# Nanobody design review: an Enterococcus DUF4649 domain-containing protein

The binder, a 121-residue nanobody, covers two helices and neighbouring loops on a DUF4649 domain-containing protein from Enterococcus. This surface mixes aromatic and aliphatic side chains with polar and charged ones. All structures here are modeled, and every binding outcome is a prediction from those models, not a measurement.

Target sequence, possibly one domain of the protein: MLEIHYLKNGSKEIATVESPERFLASQYLEVPPFEDHYPVEEVFLDGKRITLRDRTISGLFNYLNTK

Starting nanobody: QVQLVESGGGLVQAGGSLRLSCAASGYTSSINIMGWFRQAPGKEREGVAAMFLAIDLALYADSVKGRFTISRDKGKNTVYLQMDSLKPEDTATYYCAAGLPGGRYRTDRQWGQGTQVTVSS

In silico complex, binder last:
Amino acid sequence: MLEIHYLKNGSKEIATVESPERFLASQYLEVPPFEDHYPVEEVFLDGKRITLRDRTISGLFNYLNTK
Amino acid sequence: QVQLVESGGGLVQAGGSLRLSCAASGYTSSINIMGWFRQAPGKEREGVAAMFLAIDLALYADSVKGRFTISRDKGKNTVYLQMDSLKPEDTATYYCAAGLPGGRYRTDRQWGQGTQVTVSS
């Protein structure tokens, strides 16, 4: 379970995605609610905090797409 | 290098079906996502369907959900797009794309040359 705390046009939002793979595939299709440039404040994967070098949606994608 | 070759396009009447194929060759062991995009003249390219290959996870654009099915052959680097209940607005050039791990997904896609699908009313 991926939990994403991000800013959408300055507003704080929290989204839950079933898995990293679902997040990756939805971003690949360019149909998700997440724009690449949205700032990411925090991310949790199965309850564990993830530290991002690039704190944006695109940075999260690149982090998860390393396998 | 990965090369993608699409096939299966053609002319079909509304309500009909087509099956597109995309065969990947070359440096294919690192492909993690394959998908289909389409572009009609004068419009932006849009995503249609994608599959995360390791777990056969399929996602679809809302406009094709329930009508199109992405699938693949296990053991081959070939994906298919079964297109049923076709509408004139499905008319476009359809492109296969492949994503690679470790790269920027949105900018590091490998693209095929495209196959034309025309749906007449």

Numbering is sequential along each chain and follows no antibody scheme. Each variant is compared with the parent sequence, meaning the best design up to that point.

## 1. Gly99 to Leu

With Gly99 to Leu in CDR3, the binder is predicted to bind better. Glycine only grazes the target's Tyr28, whereas leucine packs against Tyr28, Phe61 and Asn65, probably filling space beside the two rings. The binder's Arg106 also gains a salt bridge to target Glu30 and loses its hydrogen bond to the Gln27 backbone. Leu99 is carried forward.

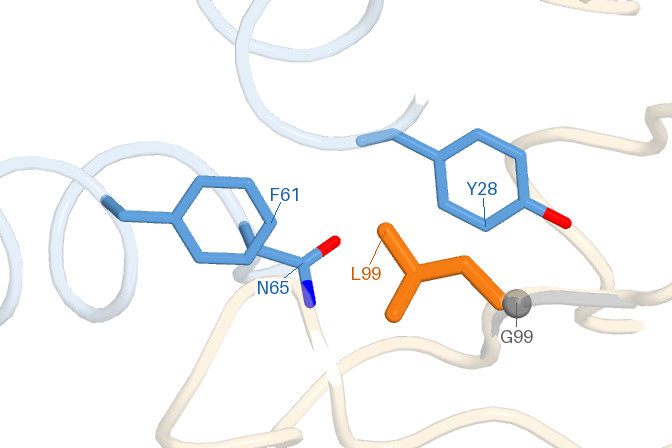
Gly99 to Leu beside Tyr28, Phe61 and Asn65, with the old side chain gray, the new one orange and target residues blue. Here and below, any dashes link polar atoms that lie close in one sampled model; the text follows the consensus of the predictions, so the two can differ.

## 2. Ala50 to Tyr, Ala97 to Arg, Arg104 to Thr

Swapped into the parent sequence, Ala50 to Tyr, Ala97 to Arg and Arg104 to Thr severely impair predicted binding. No reliable pose emerges. In the parent, CDR2's Ala50 sits against target Tyr28 and Leu29. In CDR3, Ala97 hydrogen-bonds to Tyr28 through its backbone, and Arg104 brushes Ser58, Phe61 and Asn62. Enlarging the alanines may crowd Tyr28, but this variant cannot separate the mutations.

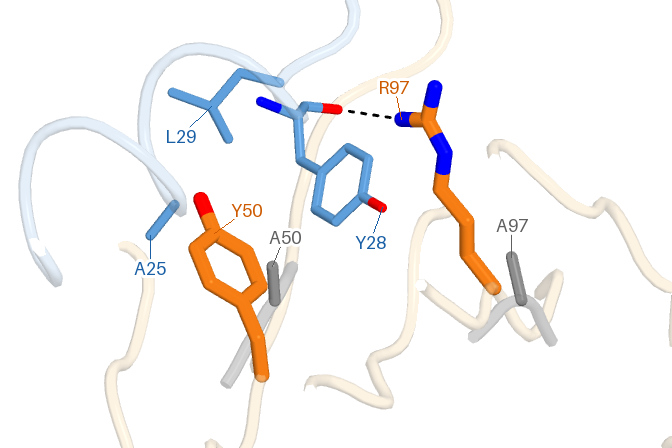
Ala50 to Tyr and Ala97 to Arg, with target Ala25, Tyr28 and Leu29.

## 3. Pro101 to Arg

For Pro101 to Arg in CDR3, the call is that predicted binding is up. Proline packs against target Lys67, while arginine only skims Lys67 and Asn65. The binder's Arg106 gains packing on target Glu30. These contacts do not clearly explain the gain, though removing proline may let the loop settle differently. Arg101 is kept.

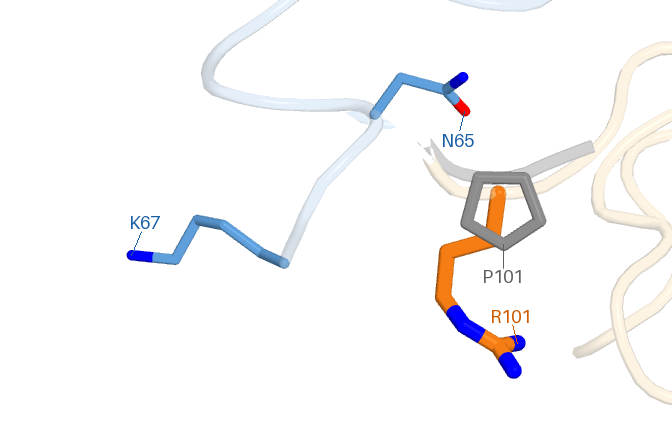
Pro101 to Arg, with target Asn65 and Lys67.

## 4. Leu99 to Gln

The expected effect of Leu99 to Gln is reduced binding. Glutamine keeps leucine's contact with target Tyr28 but loses Phe61 and Asn65. A polar amide is probably a poorer partner for this aromatic patch. Leu99 stays.

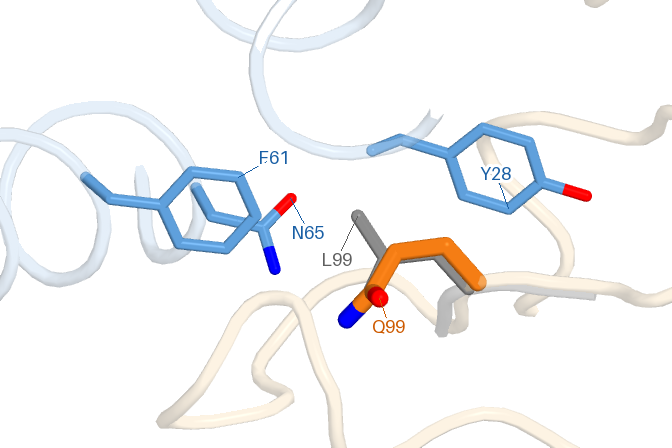
Leu99 to Gln, with target Tyr28, Phe61 and Asn65.

## 5. Phe52 to Leu

The Phe52 to Leu variant is dropped, with weaker predicted binding. This CDR2 position packs against target Glu21 and Leu24 either way. Elsewhere, the binder's Ile33, Leu99 and Arg106 lose packing on Ala25, Asn65 and Glu30, respectively. The larger ring may help seat the whole binder.

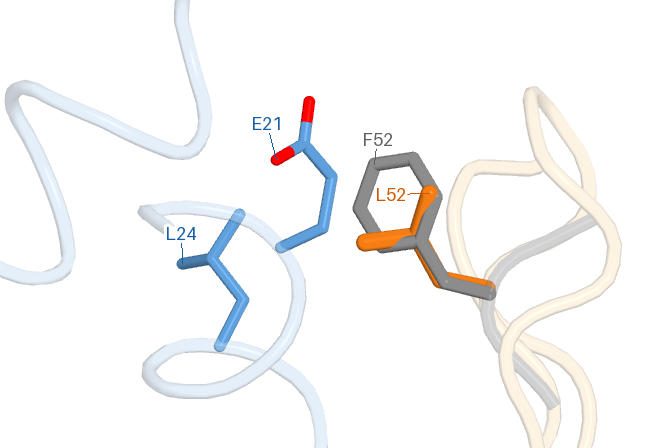
Phe52 to Leu, with target Glu21 and Leu24.

## 6. Leu57 to Asn

From what the model says, Leu57 to Asn in CDR2 likely diminishes binding. Leucine lies against target Glu21 and Arg22, and asparagine trades that packing for a hydrogen bond to Arg22. The binder's Leu59 gains contact with Leu29, but its Ile33 loses Ala25 and its Phe52 loses Leu24. The hydrogen bond apparently cannot replace the packing, so Leu57 stays.

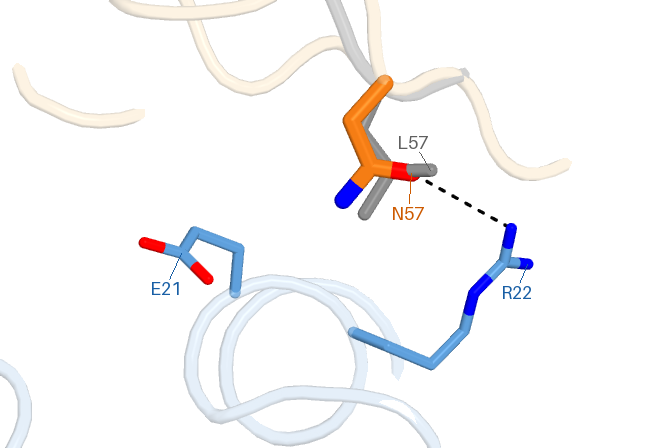
Leu57 to Asn, with target Glu21 and Arg22.

## 7. Ile33 to Gly, Phe52 to Trp, Gly102 to Arg

With Ile33 to Gly, Phe52 to Trp and Gly102 to Arg, the binder ends up far worse in predicted binding. The model cannot place it confidently. In the parent, CDR1's Ile33 covers target Leu24, Ala25 and Tyr28, Phe52 meets Glu21 and Leu24, and CDR3's Gly102 makes a backbone-to-backbone hydrogen bond with Asn65. Lost packing, excess bulk or a distorted loop could each contribute.

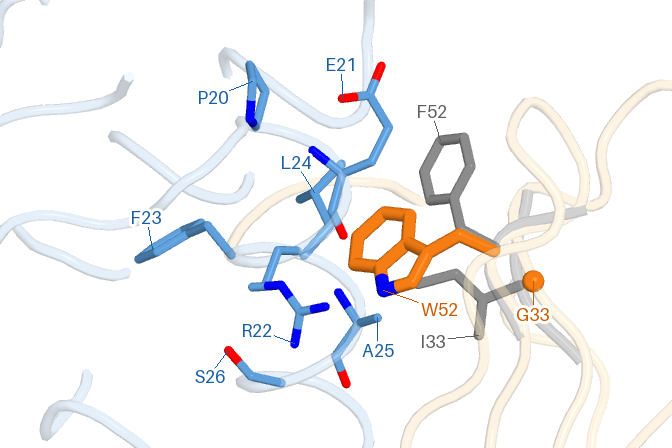
Phe52 to Trp and Ile33 to Gly, laid onto the earlier design's pose, with target Pro20 through Ser26.

## 8. Gly103 to Ser

Introduced into the parent sequence, Gly103 to Ser boosts predicted binding. Both residues make a backbone hydrogen bond to target Asn65, and the binder's Leu99 loses its packing there. No new contact accounts for the gain, although serine may steady CDR3 by being less flexible than glycine. Ser103 is carried forward.

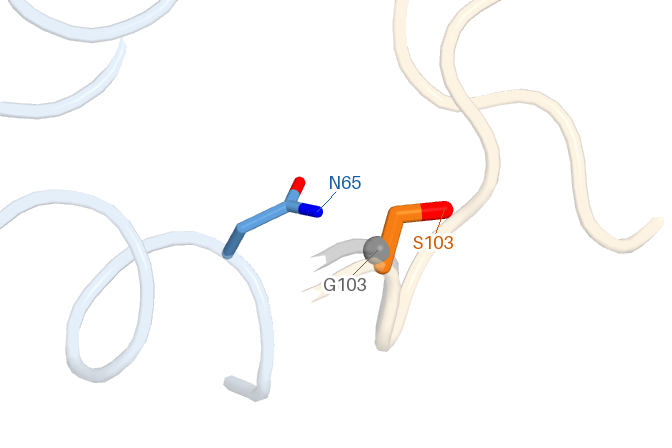
Gly103 to Ser, with target Asn65.

## 9. Ile55 to Leu

The call for Ile55 to Leu in CDR2 is that predicted binding is down. Both isomers pack against target Glu21, but the binder's nearby Phe52 loses contact with Leu24. Isoleucine's branch next to the backbone may help shape this loop, and Ile55 is retained.

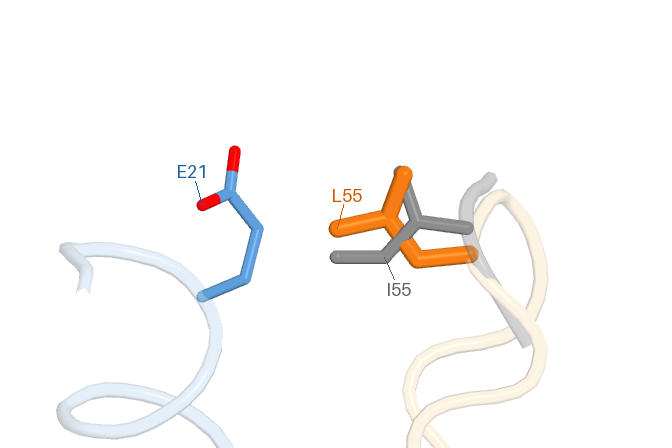
Ile55 to Leu, with target Glu21.

## 10. Ala50 to Tyr

The modeled effect of Ala50 to Tyr alone is greatly reduced binding. Again there is no dependable pose. Alanine's methyl group fits against target Tyr28 and Leu29, where there is probably no room for a ring. This mutation could account for the result of variant 2, leaving the other two mutations there unjudged. Ala50 stays.

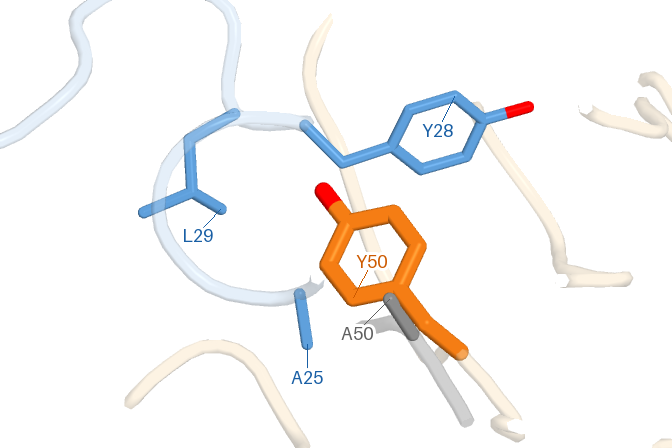
Ala50 to Tyr, with target Ala25, Tyr28 and Leu29.

## 11. Leu57 to Ala

The Leu57 to Ala variant is set aside, as it is predicted to bind worse. Alanine loses leucine's packing on target Glu21 and Arg22 and makes no lasting contact, although the binder's framework Phe37 gains Leu29. Together with the asparagine result, this suggests that position 57 needs nonpolar reach to the carbon portions of those charged side chains.

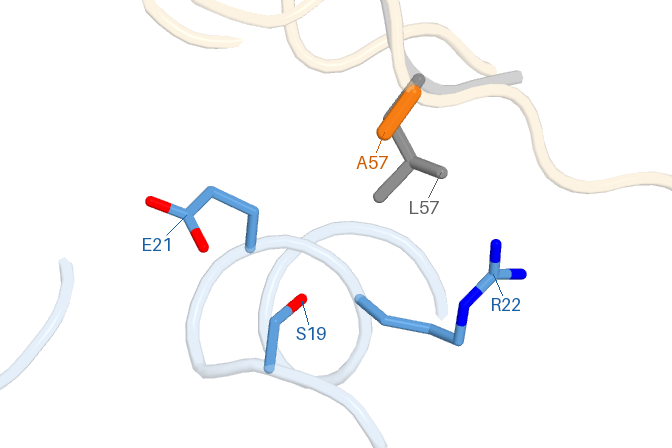
Leu57 to Ala, with target Ser19, Glu21 and Arg22.

## 12. Ile55 to Met

According to the model, Ile55 to Met likely weakens binding. Methionine still packs against target Glu21, so the contacts offer no explanation. Like leucine, it lacks isoleucine's branch next to the backbone, which fits a preference for that shape. Ile55 stays.

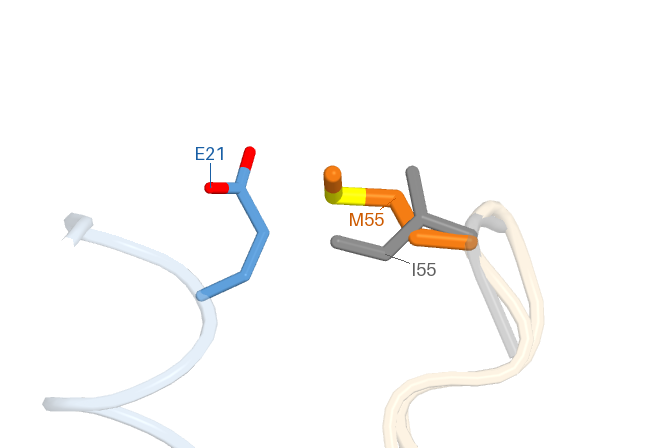
Ile55 to Met, with target Glu21.

## 13. Ile33 to Leu, Ala58 to Thr, Leu100 to Phe

As for Ile33 to Leu, Ala58 to Thr and Leu100 to Phe, the binder ends up with better predicted binding. Leu33 keeps contact with target Leu24, Ala25 and Tyr28. CDR2's Thr58 grazes Arg22, where alanine had no stable contact, and CDR3's Phe100 preserves the backbone hydrogen bond to Asn65.

The binder's Gly35 gains a backbone hydrogen bond to Tyr28 as its Ala98 loses one. Its Phe37 and Leu59 gain target Leu29, and Leu59 leaves Arg22. This suggests a small reseating that cannot be credited to any one mutation. All three are kept.

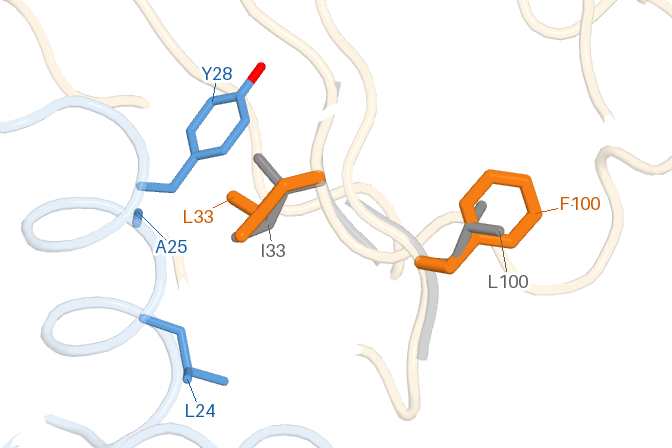
Ile33 to Leu and Leu100 to Phe, with target Leu24, Ala25 and Tyr28.

## 14. Leu33 to Ile, Arg101 to Pro, Arg104 to Ser

Placed in the parent sequence, Leu33 to Ile, Arg101 to Pro and Arg104 to Ser sharply impair predicted binding. Ile33 keeps the same partners, Pro101 packs on target Lys67 again, and Ser104 brushes only Asn62, losing Ser58 and Phe61. The binder's backbone bond to Tyr28 shifts from Gly35 back to Ala98. Its Leu59 loses Leu29 and Val31, while its Tyr105 gains Gln27 and Phe61. Undoing two accepted mutations may contribute, but neither is isolated. The parent stands.

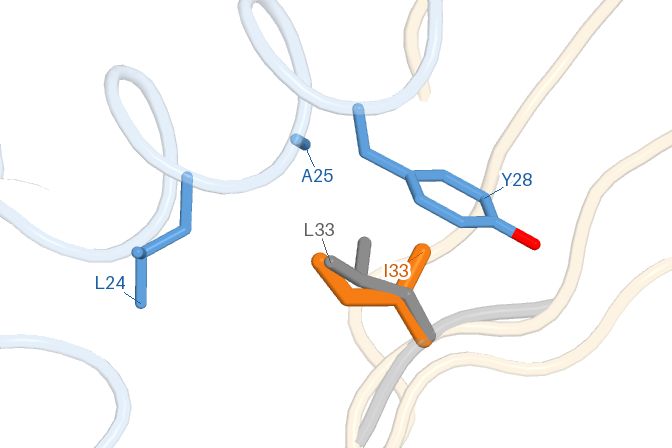
Leu33 to Ile, with target Leu24, Ala25 and Tyr28.

## 15. Leu33 to Ile, Leu57 to Gly, Leu59 to Asp

For Leu33 to Ile, Leu57 to Gly and Leu59 to Asp, predicted binding is far down. Ile33 loses target Ala25, and Gly57 gives up Glu21 and Arg22. Asp59 exchanges leucine's packing on Ala25, Ser26, Leu29 and Val31 for packing and a salt bridge with Arg22, plus a hydrogen bond to Ser26. The binder also loses Gly35's bond to Tyr28 and Arg106's contact with Pro33. The new polar contacts apparently cannot offset the combined losses, and the set is rejected.

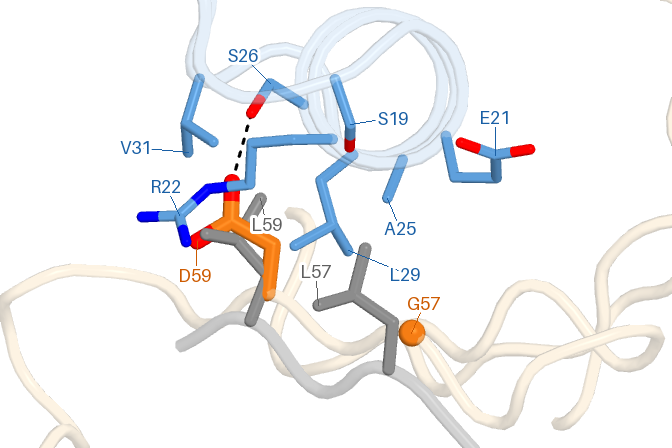
Leu59 to Asp and Leu57 to Gly, with target Ser19, Glu21, Arg22, Ala25, Ser26, Leu29 and Val31.

## 16. Leu99 to Ile

The computed effect of Leu99 to Ile is much weaker binding. Isoleucine keeps target Tyr28 but loses Phe61, as glutamine did. Being hydrophobic is apparently not enough, and leucine's shape probably lets it span both rings. Leu99 stays.

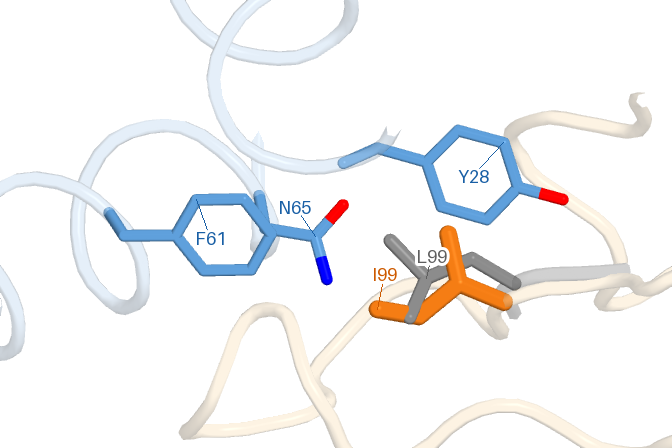
Leu99 to Ile, with target Tyr28, Phe61 and Asn65.

## 17. Ser103 to Glu

The Ser103 to Glu variant is dropped, with far worse predicted binding. The backbone bond to target Asn65 survives. The binder's Ala98 replaces Gly35 in bonding to Tyr28, its Leu99 regains Asn65, and its Arg106 loses Pro33. Glutamate's size or charge may unsettle CDR3, but the contacts do not explain so large a loss.

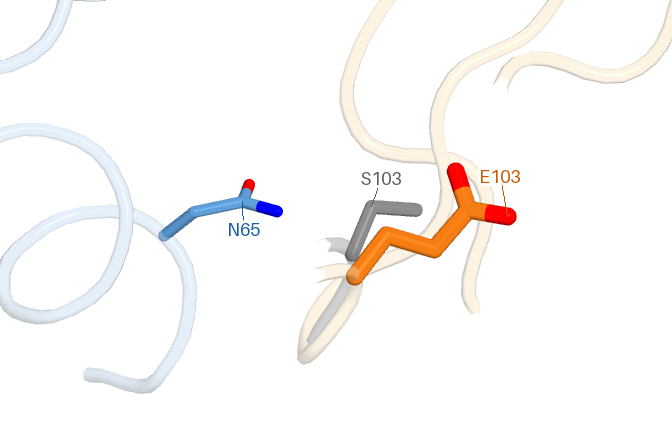
Ser103 to Glu, with target Asn65.

## What this target wants

The best design is variant 13, which has a confidently modeled interface and is predicted to bind far better than the start. It carries Ile33 to Leu, Ala58 to Thr, Gly99 to Leu, Leu100 to Phe, Pro101 to Arg and Gly103 to Ser.

Final sequence: QVQLVESGGGLVQAGGSLRLSCAASGYTSSINLMGWFRQAPGKEREGVAAMFLAIDLTLYADSVKGRFTISRDKGKNTVYLQMDSLKPEDTATYYCAALFRGSRYRTDRQWGQGTQVTVSS

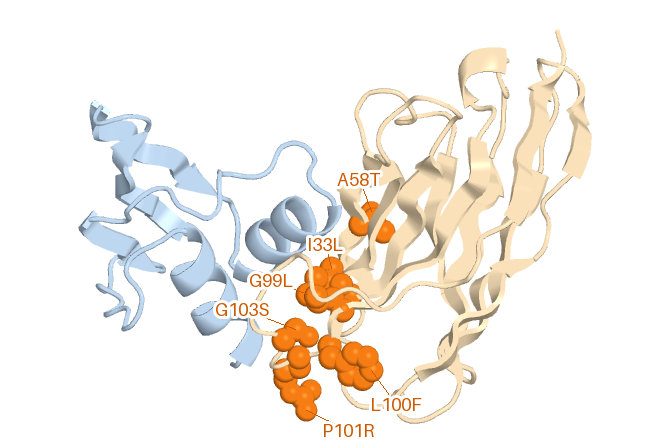
The final complex, with the target pale blue, the binder pale orange and side chains that differ from the start as orange spheres.

The predictions favor a close nonpolar fit around target Tyr28. The binder's Leu33, Phe37, Ala50 and Leu99 surround it, with Leu99 also reaching Phe61, while Gly35 and Ala97 add backbone hydrogen bonds. Along the rest of that target helix, the favored binder residues are aromatic Phe52 and aliphatic Ile55, Leu57 and Leu59, even beside charged Glu21 and Arg22.

Target Asn65 is held by the binder's Asn32 and the backbones of Phe100, Gly102 and Ser103. Here the models prefer small, polar serine at 103 and arginine over proline at 101. The binder's Arg106 forms salt bridges with target Glu30 and Asp36, and its Arg109 with Glu30, though neither arginine was varied.

The predictions argue most strongly against a bulky ring at binder position 50, isoleucine at 99 and glutamate at 103. They also disfavor glutamine at 99, leucine at 52, leucine or methionine at 55, and small or polar residues at 57.